Engineer: The target is the bacterial sulfur carrier protein ThiS.

Target sequence: MRVKINGKQEEVQETTLLDLLKAKKIEPRMVTVELNAKMVDRSSLDQTRIQEGDEIEFLFFMGGGSGTELF

Starting binder sequence: GIEDIFEELFKKYSGPAKAQLLLIYRAMKKDKKRGLPTKQILENLKIMAKQQKEAQDDIPEVVKMNEDLIRMLEEELKKQ

Predicted complex (target, then binder):
Amino acid sequence: MRVKINGKQEEVQETTLLDLLKAKKIEPRMVTVELNAKMVDRSSLDQTRIQEGDEIEFLFFMGGGSGTELF
Amino acid sequence: GIEDIFEELFKKYSGPAKAQLLLIYRAMKKDKKRGLPTKQILENLKIMAKQQKEAQDDIPEVVKMNEDLIRMLEEELKKQ
Repeated sequence: MRVKINGKQEEVQETTLLDLLKAKKIEPRMVTVELNAKMVDRSSLDQTRIQEGDEIEFLFFMGGGSGTELF
Repeated sequence: GIEDIFEELFKKYSGPAKAQLLLIYRAMKKDKKRGLPTKQILENLKIMAKQQKEAQDDIPEVVKMNEDLIRMLEEELKKQ
């Protein structure tokens, strides 16, 4: 199916937002997801289905998920 | 309004907290450009701030910034 991710058209095979994040190797804790202008609660990612023509935004947190500070 | 919330917090926070606040601010501006109702924008930002607070990590200033932001967003929602 074809969707728009961060402004770019993509063909995706996944049917849920969680599966999409896994396919892209994105850690769910490191991102906020907006589907069709509505923020999706992280607890709902596995239940949120993707449809043809959906607009998806990944908003990545600054500072990374590793928790590493460099001196 | 929403802009006043960000103006106040940008004066109060710096470093990592400001960087995270800027991310939320840009999401707000994007939602405004899409023409979303103010109530929907505020609800989106509250979810985002809650998730940033949960996802961070032990940076106290980031936690405090998100707590302030959530409180101010809830106050603004009462006006809608």

The structures here are computed, and the binding labels come from scoring those predicted structures, so nothing below is a measurement. Step 1 combines L23W on the binder's helix 2 with Q51W on its helix 3. What do the old residues touch, and how does the pair fare?

Analyst: The old contacts can't be given, because the starting design has no docked arrangement the model trusts. With both mutations it is a poorer predicted binder, so the start remains the template. The new version has no trustworthy pose either, so contacts can't explain the drop. Tryptophan is large and mostly greasy, but whether either one clashes is unknown.

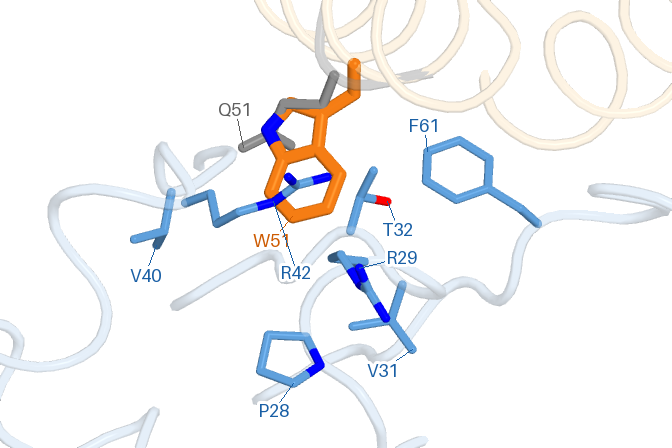
Close-up of Q51W, with the old side chain in gray, the new one in orange and the target's residues, including Thr32, Arg42 and Phe61, in blue. These views use one predicted model apiece and draw its polar contacts as dashes; the text goes by what most predictions agree on, which may be fewer bonds.

Engineer: Step 2 is Q40F alone, near the start of helix 3. A polar side chain gives way to an aromatic one, and again there is no reliable earlier contact to cite. Does it help?

Analyst: The mutation is predicted to be harmful, and the template is unchanged. The model still can't place the binder with confidence, so the reason stays open.

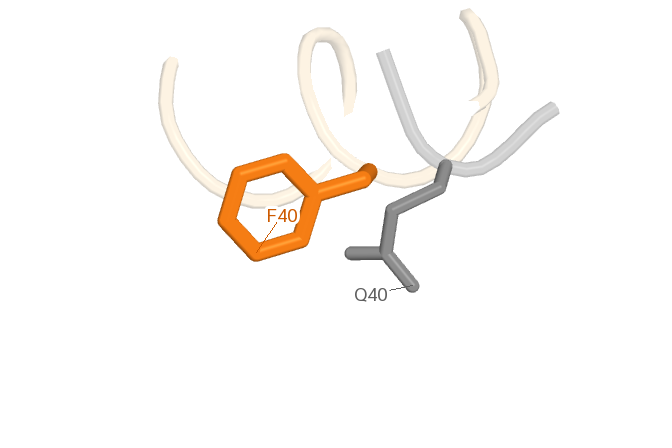
Close-up of Q40F, with the old binder laid onto the new pose and no target residue close enough to be drawn.

Engineer: Step 3 returns to position 51 on helix 3 with Q51N. Asparagine carries the same amide group as glutamine on a shorter side chain. The contacts of Gln51 are unknown, as before. What does the shorter version do?

Analyst: Computed binding goes up by a large margin, and this design becomes the template. The model now docks the binder with confidence. Asn51 hydrogen-bonds to the target's Thr32, and its side chain also bonds to the backbone of the target's Val40 and Arg42 while resting against Asp41 and Arg42. Since the amide is the same, the likely difference is length: the shorter side chain seems to fit here.

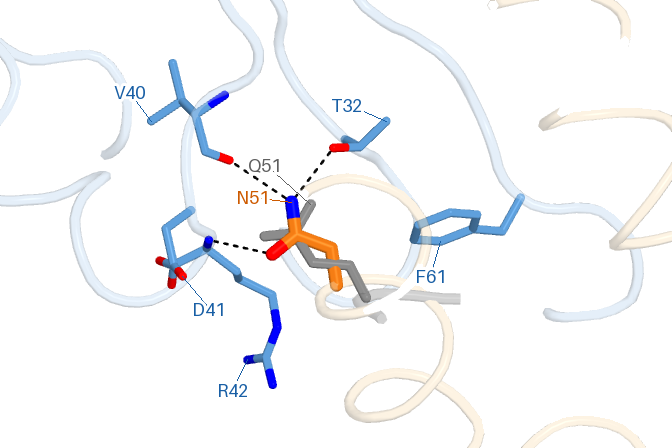
Close-up of Q51N, with the target's Thr32, Val40, Asp41, Arg42 and Phe61.

Engineer: Now there are contacts to reason from. Step 4 is K50Y, next door on helix 3. In the template, Lys50 forms a salt bridge with the target's Asp41. Can tyrosine stand in for it?

Analyst: Not according to the model. The mutant is a poorer predicted binder, and the template stays. Tyr50 makes no lasting contact with the target. Nearby, Asn51 gains a hydrogen bond from its own backbone to the target's Arg42 but no longer rests against Asp41. The probable cause is charge: tyrosine has no positive charge to offer Asp41.

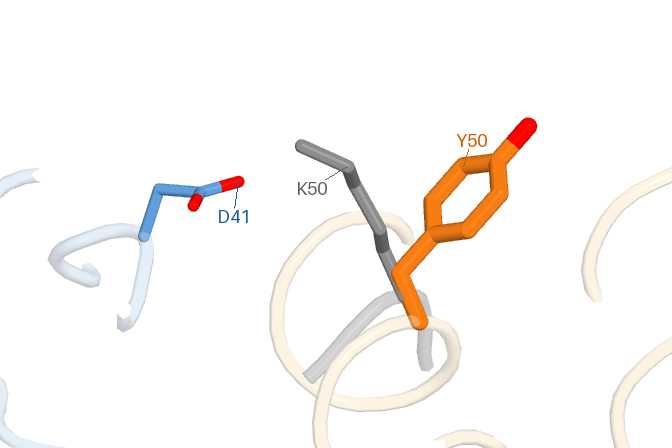
Close-up of K50Y, with the target's Asp41.

Engineer: Step 5 makes three mutations on helix 3: M48L + N51H + E54D. Met48 sits against the target's Thr32, Met39 and Leu59. Asn51 has the bonds just described. Glu54 pairs with the target's Arg42, though it also lies near the like-charged Asp41. What happens?

Analyst: The set is predicted to be harmless, with no clear change, so the template is kept. Leu48 still meets Thr32 and Met39. His51 keeps its bonds to Thr32 and to the backbone of Arg42 but gives up the one to Val40. Asp54 keeps the salt bridge with Arg42 and adds a bond from its own backbone to the target's Arg29. Elsewhere, the binder's Gln20 and Leu23 lose contacts with the target's Met62 and Phe61. Each replacement resembles the old residue in character, which may be why the result holds level.

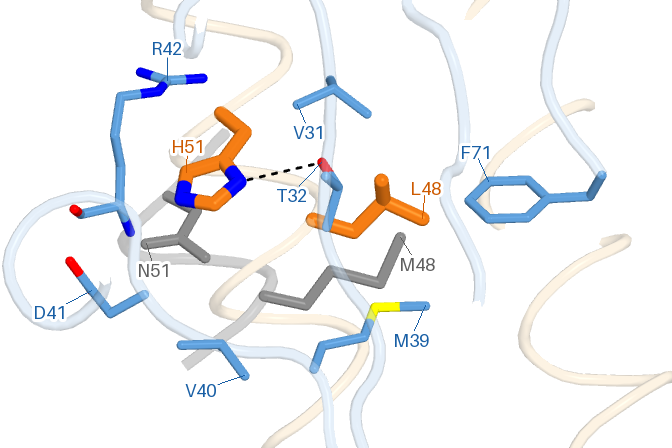
Close-up of N51H and M48L, with target residues including Thr32, Met39, Asp41 and Arg42.

Engineer: Step 6 is A27M + N44Y + E54Y. Ala27, on helix 2, only grazes the target's Met39 and Leu59. Asn44, on helix 3, uses its side chain to bond to the backbone of the target's Ala37 and Met39, and it also lies against Met39. Glu54 holds Arg42. How do the three do together?

Analyst: Together they bring a large predicted loss, and the template stands. The model no longer finds a dependable pose, so there are no new contacts to list. Two of the changes remove groups that bond to the target, a plausible cause, but this step can't say which mutation matters most.

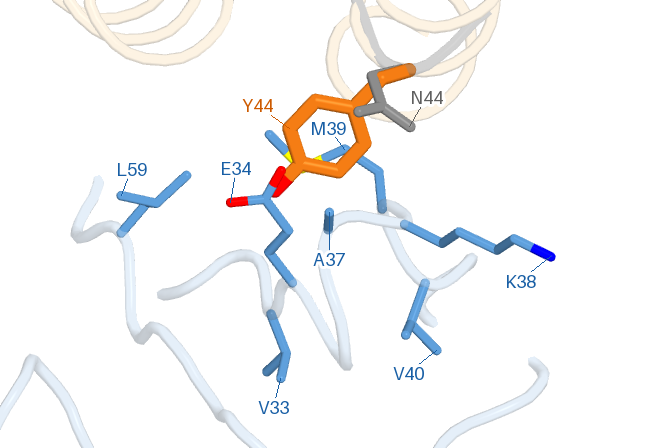
Close-up of N44Y from this step, laid onto the earlier design's pose, with target residues including Ala37, Lys38 and Met39.

Engineer: Step 7 is R34Y + N44Q + K50E. Arg34, at the end of helix 2, forms a salt bridge with the target's Glu34. Asn44 and Lys50 have the roles already given. Glutamine at least keeps the amide at 44. Is that enough?

Analyst: The trio is predicted to destabilize the complex severely, so the template doesn't move. The confident pose is gone again. K50E would set a negative charge facing the target's Asp41, so repulsion is a fair suspicion, but the other two changes may contribute.

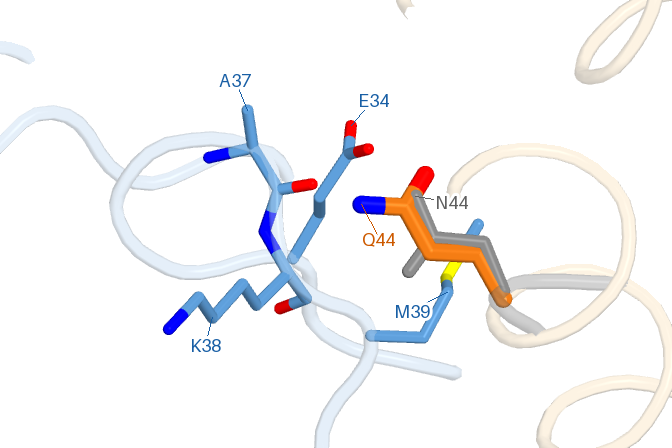
Close-up of N44Q, laid onto the earlier design's pose, with the target's Glu34, Ala37, Lys38 and Met39.

Engineer: Step 8 tests M48L by itself. Met48 touches the target's Thr32, Met39 and Leu59. Does leucine change the picture alone?

Analyst: Hardly. Computed binding stays about level, and the template is retained. Leu48 keeps Thr32 and Met39 and swaps Leu59 for Phe61. Glu54 gains a hydrogen bond from its own backbone to the target's Arg29, while Asn51 loses touch with Asp41. Both side chains are greasy and similar in size, which probably explains the tie.

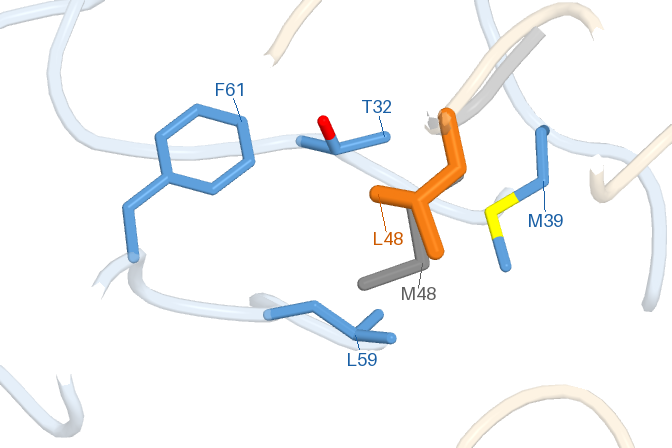
Close-up of M48L, with the target's Thr32, Met39, Leu59 and Phe61.

Engineer: Step 9 isolates N44Y. Asn44 is the helix 3 residue whose side chain bonds to the backbone of the target's Ala37 and Met39. What does tyrosine do there with nothing else altered?

Analyst: It is predicted to be strongly harmful, and the template remains. The model loses its confident pose, this time with a single mutation to answer for it. Tyrosine is much bulkier and lacks the amide, so it likely can't replace those bonds to the target's backbone.

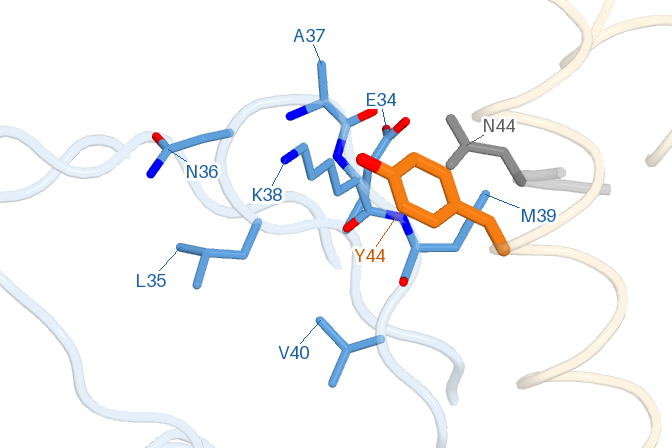
Close-up of N44Y, laid onto the earlier design's pose, with target residues including Glu34, Ala37 and Met39.

Engineer: Step 10 is L23F + L36Q + N44P. Leu23, on helix 2, rests on the target's Phe61 and Met62. Leu36, in the loop between helices 2 and 3, covers the target's Ala37. Asn44 is as before. Your reading?

Analyst: A large predicted loss, with no reliable pose left, so the template is untouched. Proline has no amide side chain and tends to disrupt helices, so N44P is a likely contributor. The effects of L23F and L36Q can't be separated from it.

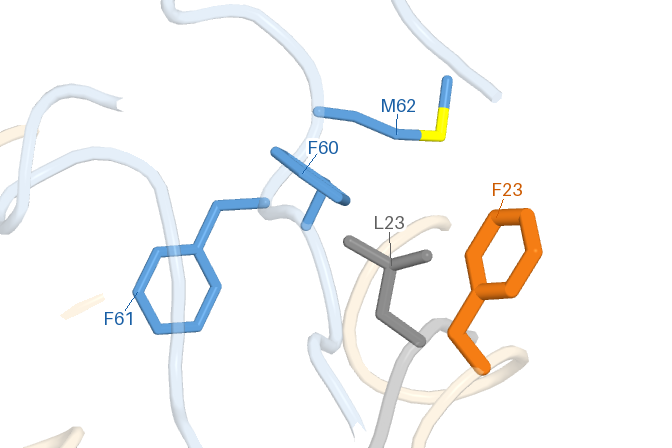
Close-up of L23F, laid onto the earlier design's pose, with the target's Phe60, Phe61 and Met62.

Engineer: Step 11 is I47V + N51Q, both on helix 3. Ile47 lies against the target's Met39 and Asp41. Asn51 bonds to Thr32 and to the backbone of Val40 and Arg42, and the mutation puts back the starting glutamine. How does that go?

Analyst: Computed binding goes down sharply, and the template holds. The trusted pose disappears, as it was absent when Gln51 was in the starting design. That agrees with the idea that glutamine is too long here, though I47V also trims a greasy contact and can't be cleared.

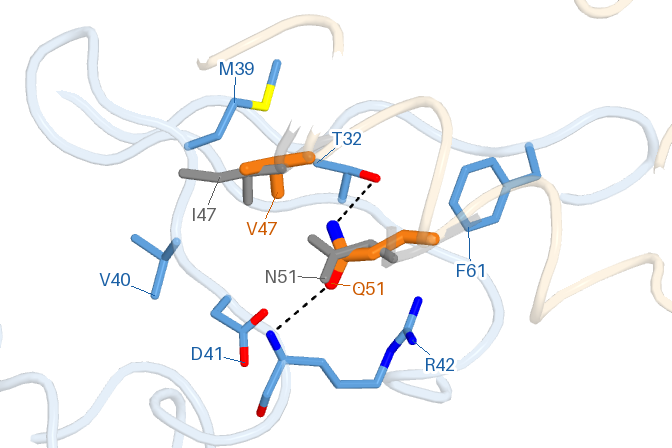
Close-up of N51Q and I47V, with target residues including Thr32, Met39, Val40 and Arg42.

Engineer: Step 12 is I47Q + Q52N. Ile47 still faces the target's Met39 and Asp41, and Gln52, also on helix 3, sits against the target's Phe61. What if both are polar and position 52 is shorter?

Analyst: This pair makes a poorer predicted binder, so the template stays. Gln47 and Asn52 actually reach the same target residues as before. The visible losses are on helix 2, where Gln20 gives up its contacts with the target's Met62, including a bond to its backbone, and Leu23 also parts from Met62. A polar Gln47 may suit Met39 less well than isoleucine, but the contacts don't settle it.

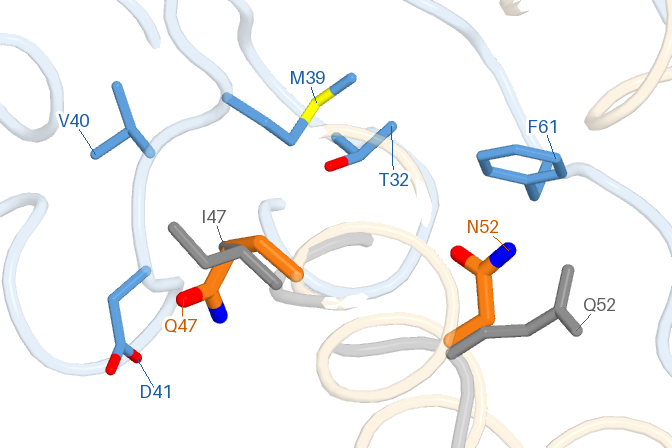
Close-up of I47Q and Q52N, with target residues including Met39, Asp41 and Phe61.

Engineer: Step 13 is K30E + M48T + Q52Y. Lys30, on helix 2, forms a salt bridge with the target's Glu57. Met48 covers Thr32, Met39 and Leu59, and Gln52 lies on Phe61. Where does this land?

Analyst: Below the template, which therefore stays: the combination is predicted to be harmful. Glu30 has no steady partner, Thr48 only skims Met39, and Tyr52 remains on Phe61. Asn44 gains a bond to the target's Glu34, but Asp57 loses its salt bridge with the target's Arg29, and Gln20 and Gln40 lose contacts too. Reversing the charge opposite Glu57 is one likely cost, and the smaller Thr48 may be another.

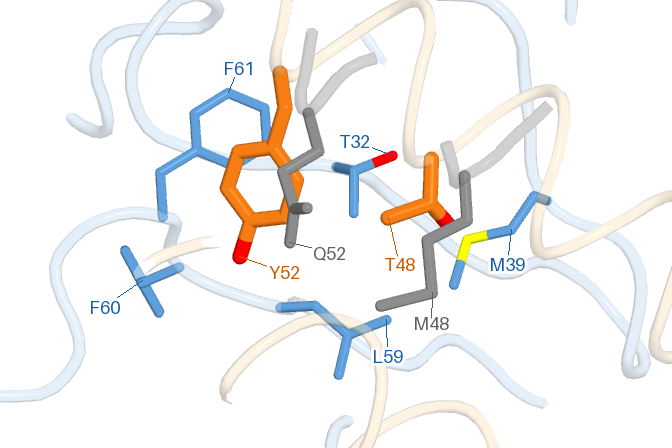
Close-up of M48T and Q52Y, with target residues including Thr32, Met39, Leu59 and Phe61.

Engineer: Step 14 is R34V + D57G. Arg34 pairs with the target's Glu34, and Asp57, in the loop after helix 3, pairs with the target's Arg29. Both mutations remove a charge. What follows?

Analyst: Little does. The double mutant is predicted to be harmless, about equal to the template, which is kept. Neither Val34 nor Gly57 holds a steady contact. However, Lys30 now forms a salt bridge with the target's Glu34, which may partly make up for the missing arginine.

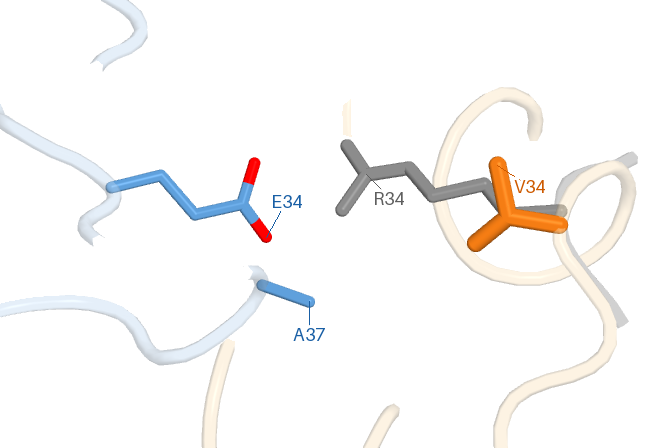
Close-up of R34V, with the target's Glu34 and Ala37.

Engineer: Step 15 is K33G + N51H + Q56F. Lys33, on helix 2, touches nothing steady. Asn51 has its bonds to Thr32, Val40 and Arg42. Gln56, in the loop just past helix 3, uses its side chain to bond to the backbone of the target's Met62. Does the set pay off?

Analyst: Yes, it is a better predicted binder, by a plain margin, and it becomes the new template. His51 keeps its bonds to Thr32 and to the backbone of Arg42 and now also reaches Phe61. Phe56 trades its bond for contact with Phe61. Gly33 still touches nothing. Some contacts go, including Gln20 with Met62 and Met48 with Thr32. More greasy, aromatic contact around Phe61 is a reasonable explanation, but the three mutations aren't separated.

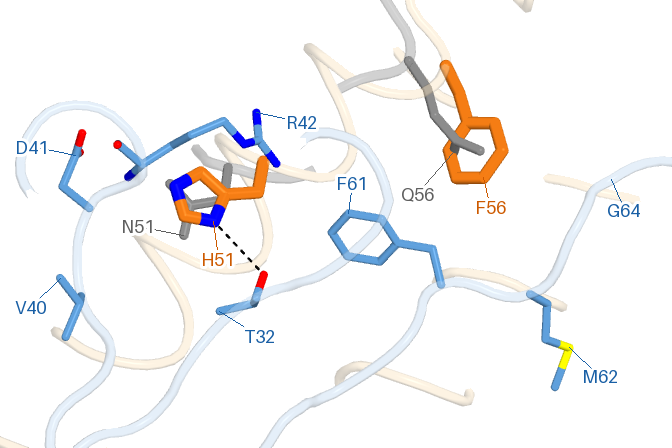
Close-up of N51H and Q56F, with target residues including Thr32, Arg42, Phe61 and Met62.

Engineer: So the template now carries Gly33, His51 and Phe56. Step 16 adds L23I + K30L + Q52R. Leu23 sits on the target's Phe61 and Met62, Lys30 pairs with Glu57, and Gln52 rests on Phe61. The result?

Analyst: A large predicted loss, so that template is kept. No pose can be trusted, and new contacts can't be named. K30L removes the positive charge that faces Glu57, which probably hurts, but the shares of L23I and Q52R are unknown.

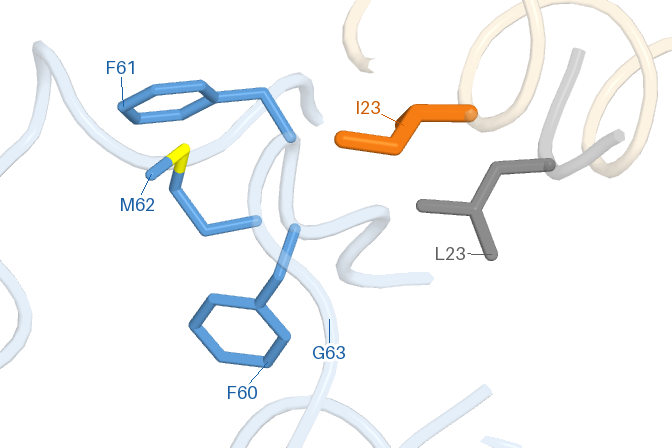
Close-up of L23I, laid out with the target's Phe60, Phe61, Met62 and Gly63.

Engineer: Step 17 is E54D + D57E, an exchange of acids. Glu54 pairs with the target's Arg42 and bonds through its own backbone to Arg29. Asp57 pairs with Arg29. Does the length of the acid matter?

Analyst: Apparently not much. Computed binding is essentially unchanged, and the template stays. Asp54 keeps both contacts and adds a salt bridge with Arg29, while Glu57 still pairs with Arg29. The negative charges facing the target's arginines are preserved, which likely accounts for the tie.

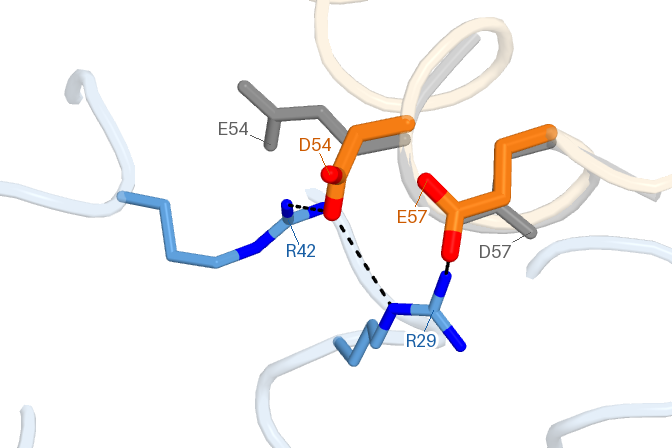
Close-up of E54D and D57E, with the target's Arg29 and Arg42.

Engineer: Step 18 is M48L + D57E + I59M. In this template Met48 touches only the target's Met39. Asp57 pairs with Arg29, and Ile59, in the trailing loop, touches nothing steady. What changes?

Analyst: The contacts shift, but the prediction barely does: the set looks harmless, and the template is retained. Leu48 now meets Thr32, Met39 and Phe61. Glu57 holds Arg29, and Met59 is still free of the target. Against that, Leu23 loses Phe61 and Arg34 loses Ala37, so gains and losses may cancel.

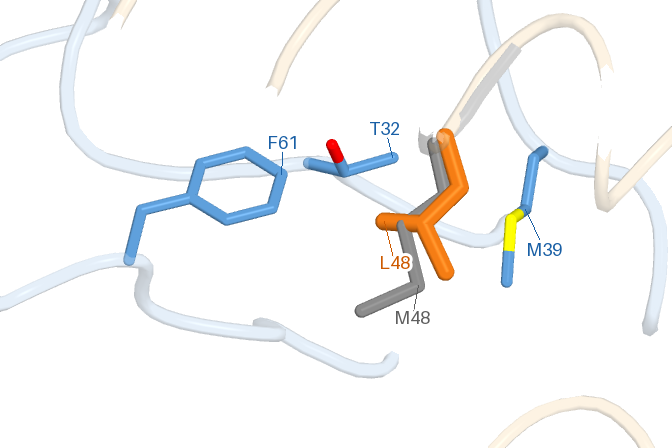
Close-up of M48L, with the target's Thr32, Met39 and Phe61.

Engineer: Step 19 is L23M + M48L. Leu23 on helix 2 rests on the target's Phe61 and Met62, and Met48 on helix 3 touches Met39. In effect, leucine and methionine trade places. How does the model rate it?

Analyst: As a large predicted gain, so this becomes the template. Met23 stays on Phe61 but leaves Met62. Leu48 touches Thr32, Met39 and Phe61, and Phe56 adds a contact with the target's Gly63. The two greasy side chains may share the space around Phe61 better this way. Still, the contacts look too modest to explain so large a gain, and L23M is never tried without M48L.

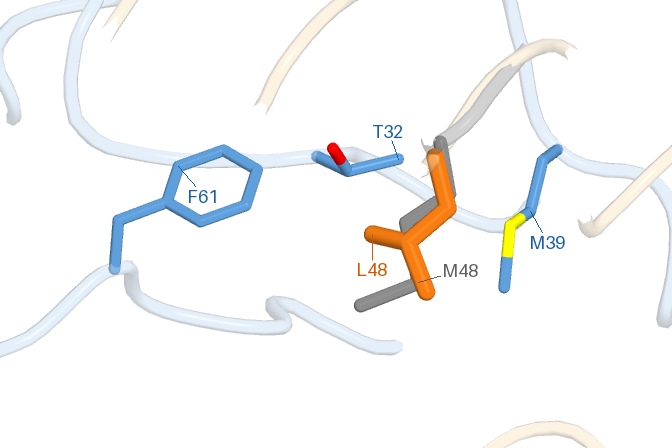
Close-up of M48L, with the target's Thr32, Met39 and Phe61.

Engineer: Which design is the overall best, then?

Analyst: The one from step 19, with a large predicted gain over the start. It differs from the start by L23M, K33G, M48L, Q51H and Q56F.

Final binder sequence: GIEDIFEELFKKYSGPAKAQLLMIYRAMKKDKGRGLPTKQILENLKILAKHQKEAFDDIPEVVKMNEDLIRMLEEELKKQ

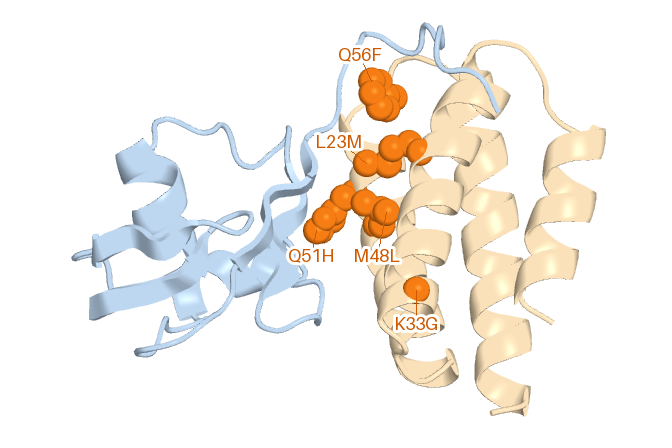
The whole final complex, with the target in pale blue, the binder in pale orange and the side chains that differ from the start as orange spheres.

Engineer: What does this target want from a binder?

Analyst: The predictions favor a helix 3 that matches polar groups with polar groups and keeps greasy ones between them. Position 44 wants asparagine, whose side chain bonds to the backbone of the target's Ala37 and Met39. Tyrosine alone is enough to lose the pose, and glutamine and proline fail in combinations. Position 51 wants a polar side chain that fits beside Thr32 and Arg42: asparagine does this on its own, and histidine works within sets, while glutamine and tryptophan appear only in weaker designs.

Charge comes next. Position 50 should be positive to meet Asp41, and position 54 negative to meet Arg42, where aspartate and glutamate seem interchangeable. Lysine at 30 suits Glu57, though its replacements are tested only alongside other mutations. The charges at 34 and 57 look more dispensable, since losing both together costs little.

Around Met39 and Phe61, the model favors greasy side chains. Position 48 accepts methionine or leucine, and 47 is best left as isoleucine on present evidence. Methionine at 23 and phenylalanine at 56 belong to improved sets, but neither is proven alone. Gln52 is also worth keeping, as every set that replaces it scores lower.

What to avoid is bulk at 44, a lost or reversed charge at 50, and several changes at once among residues that already hold the target. Whether any of these designs binds in reality remains unknown.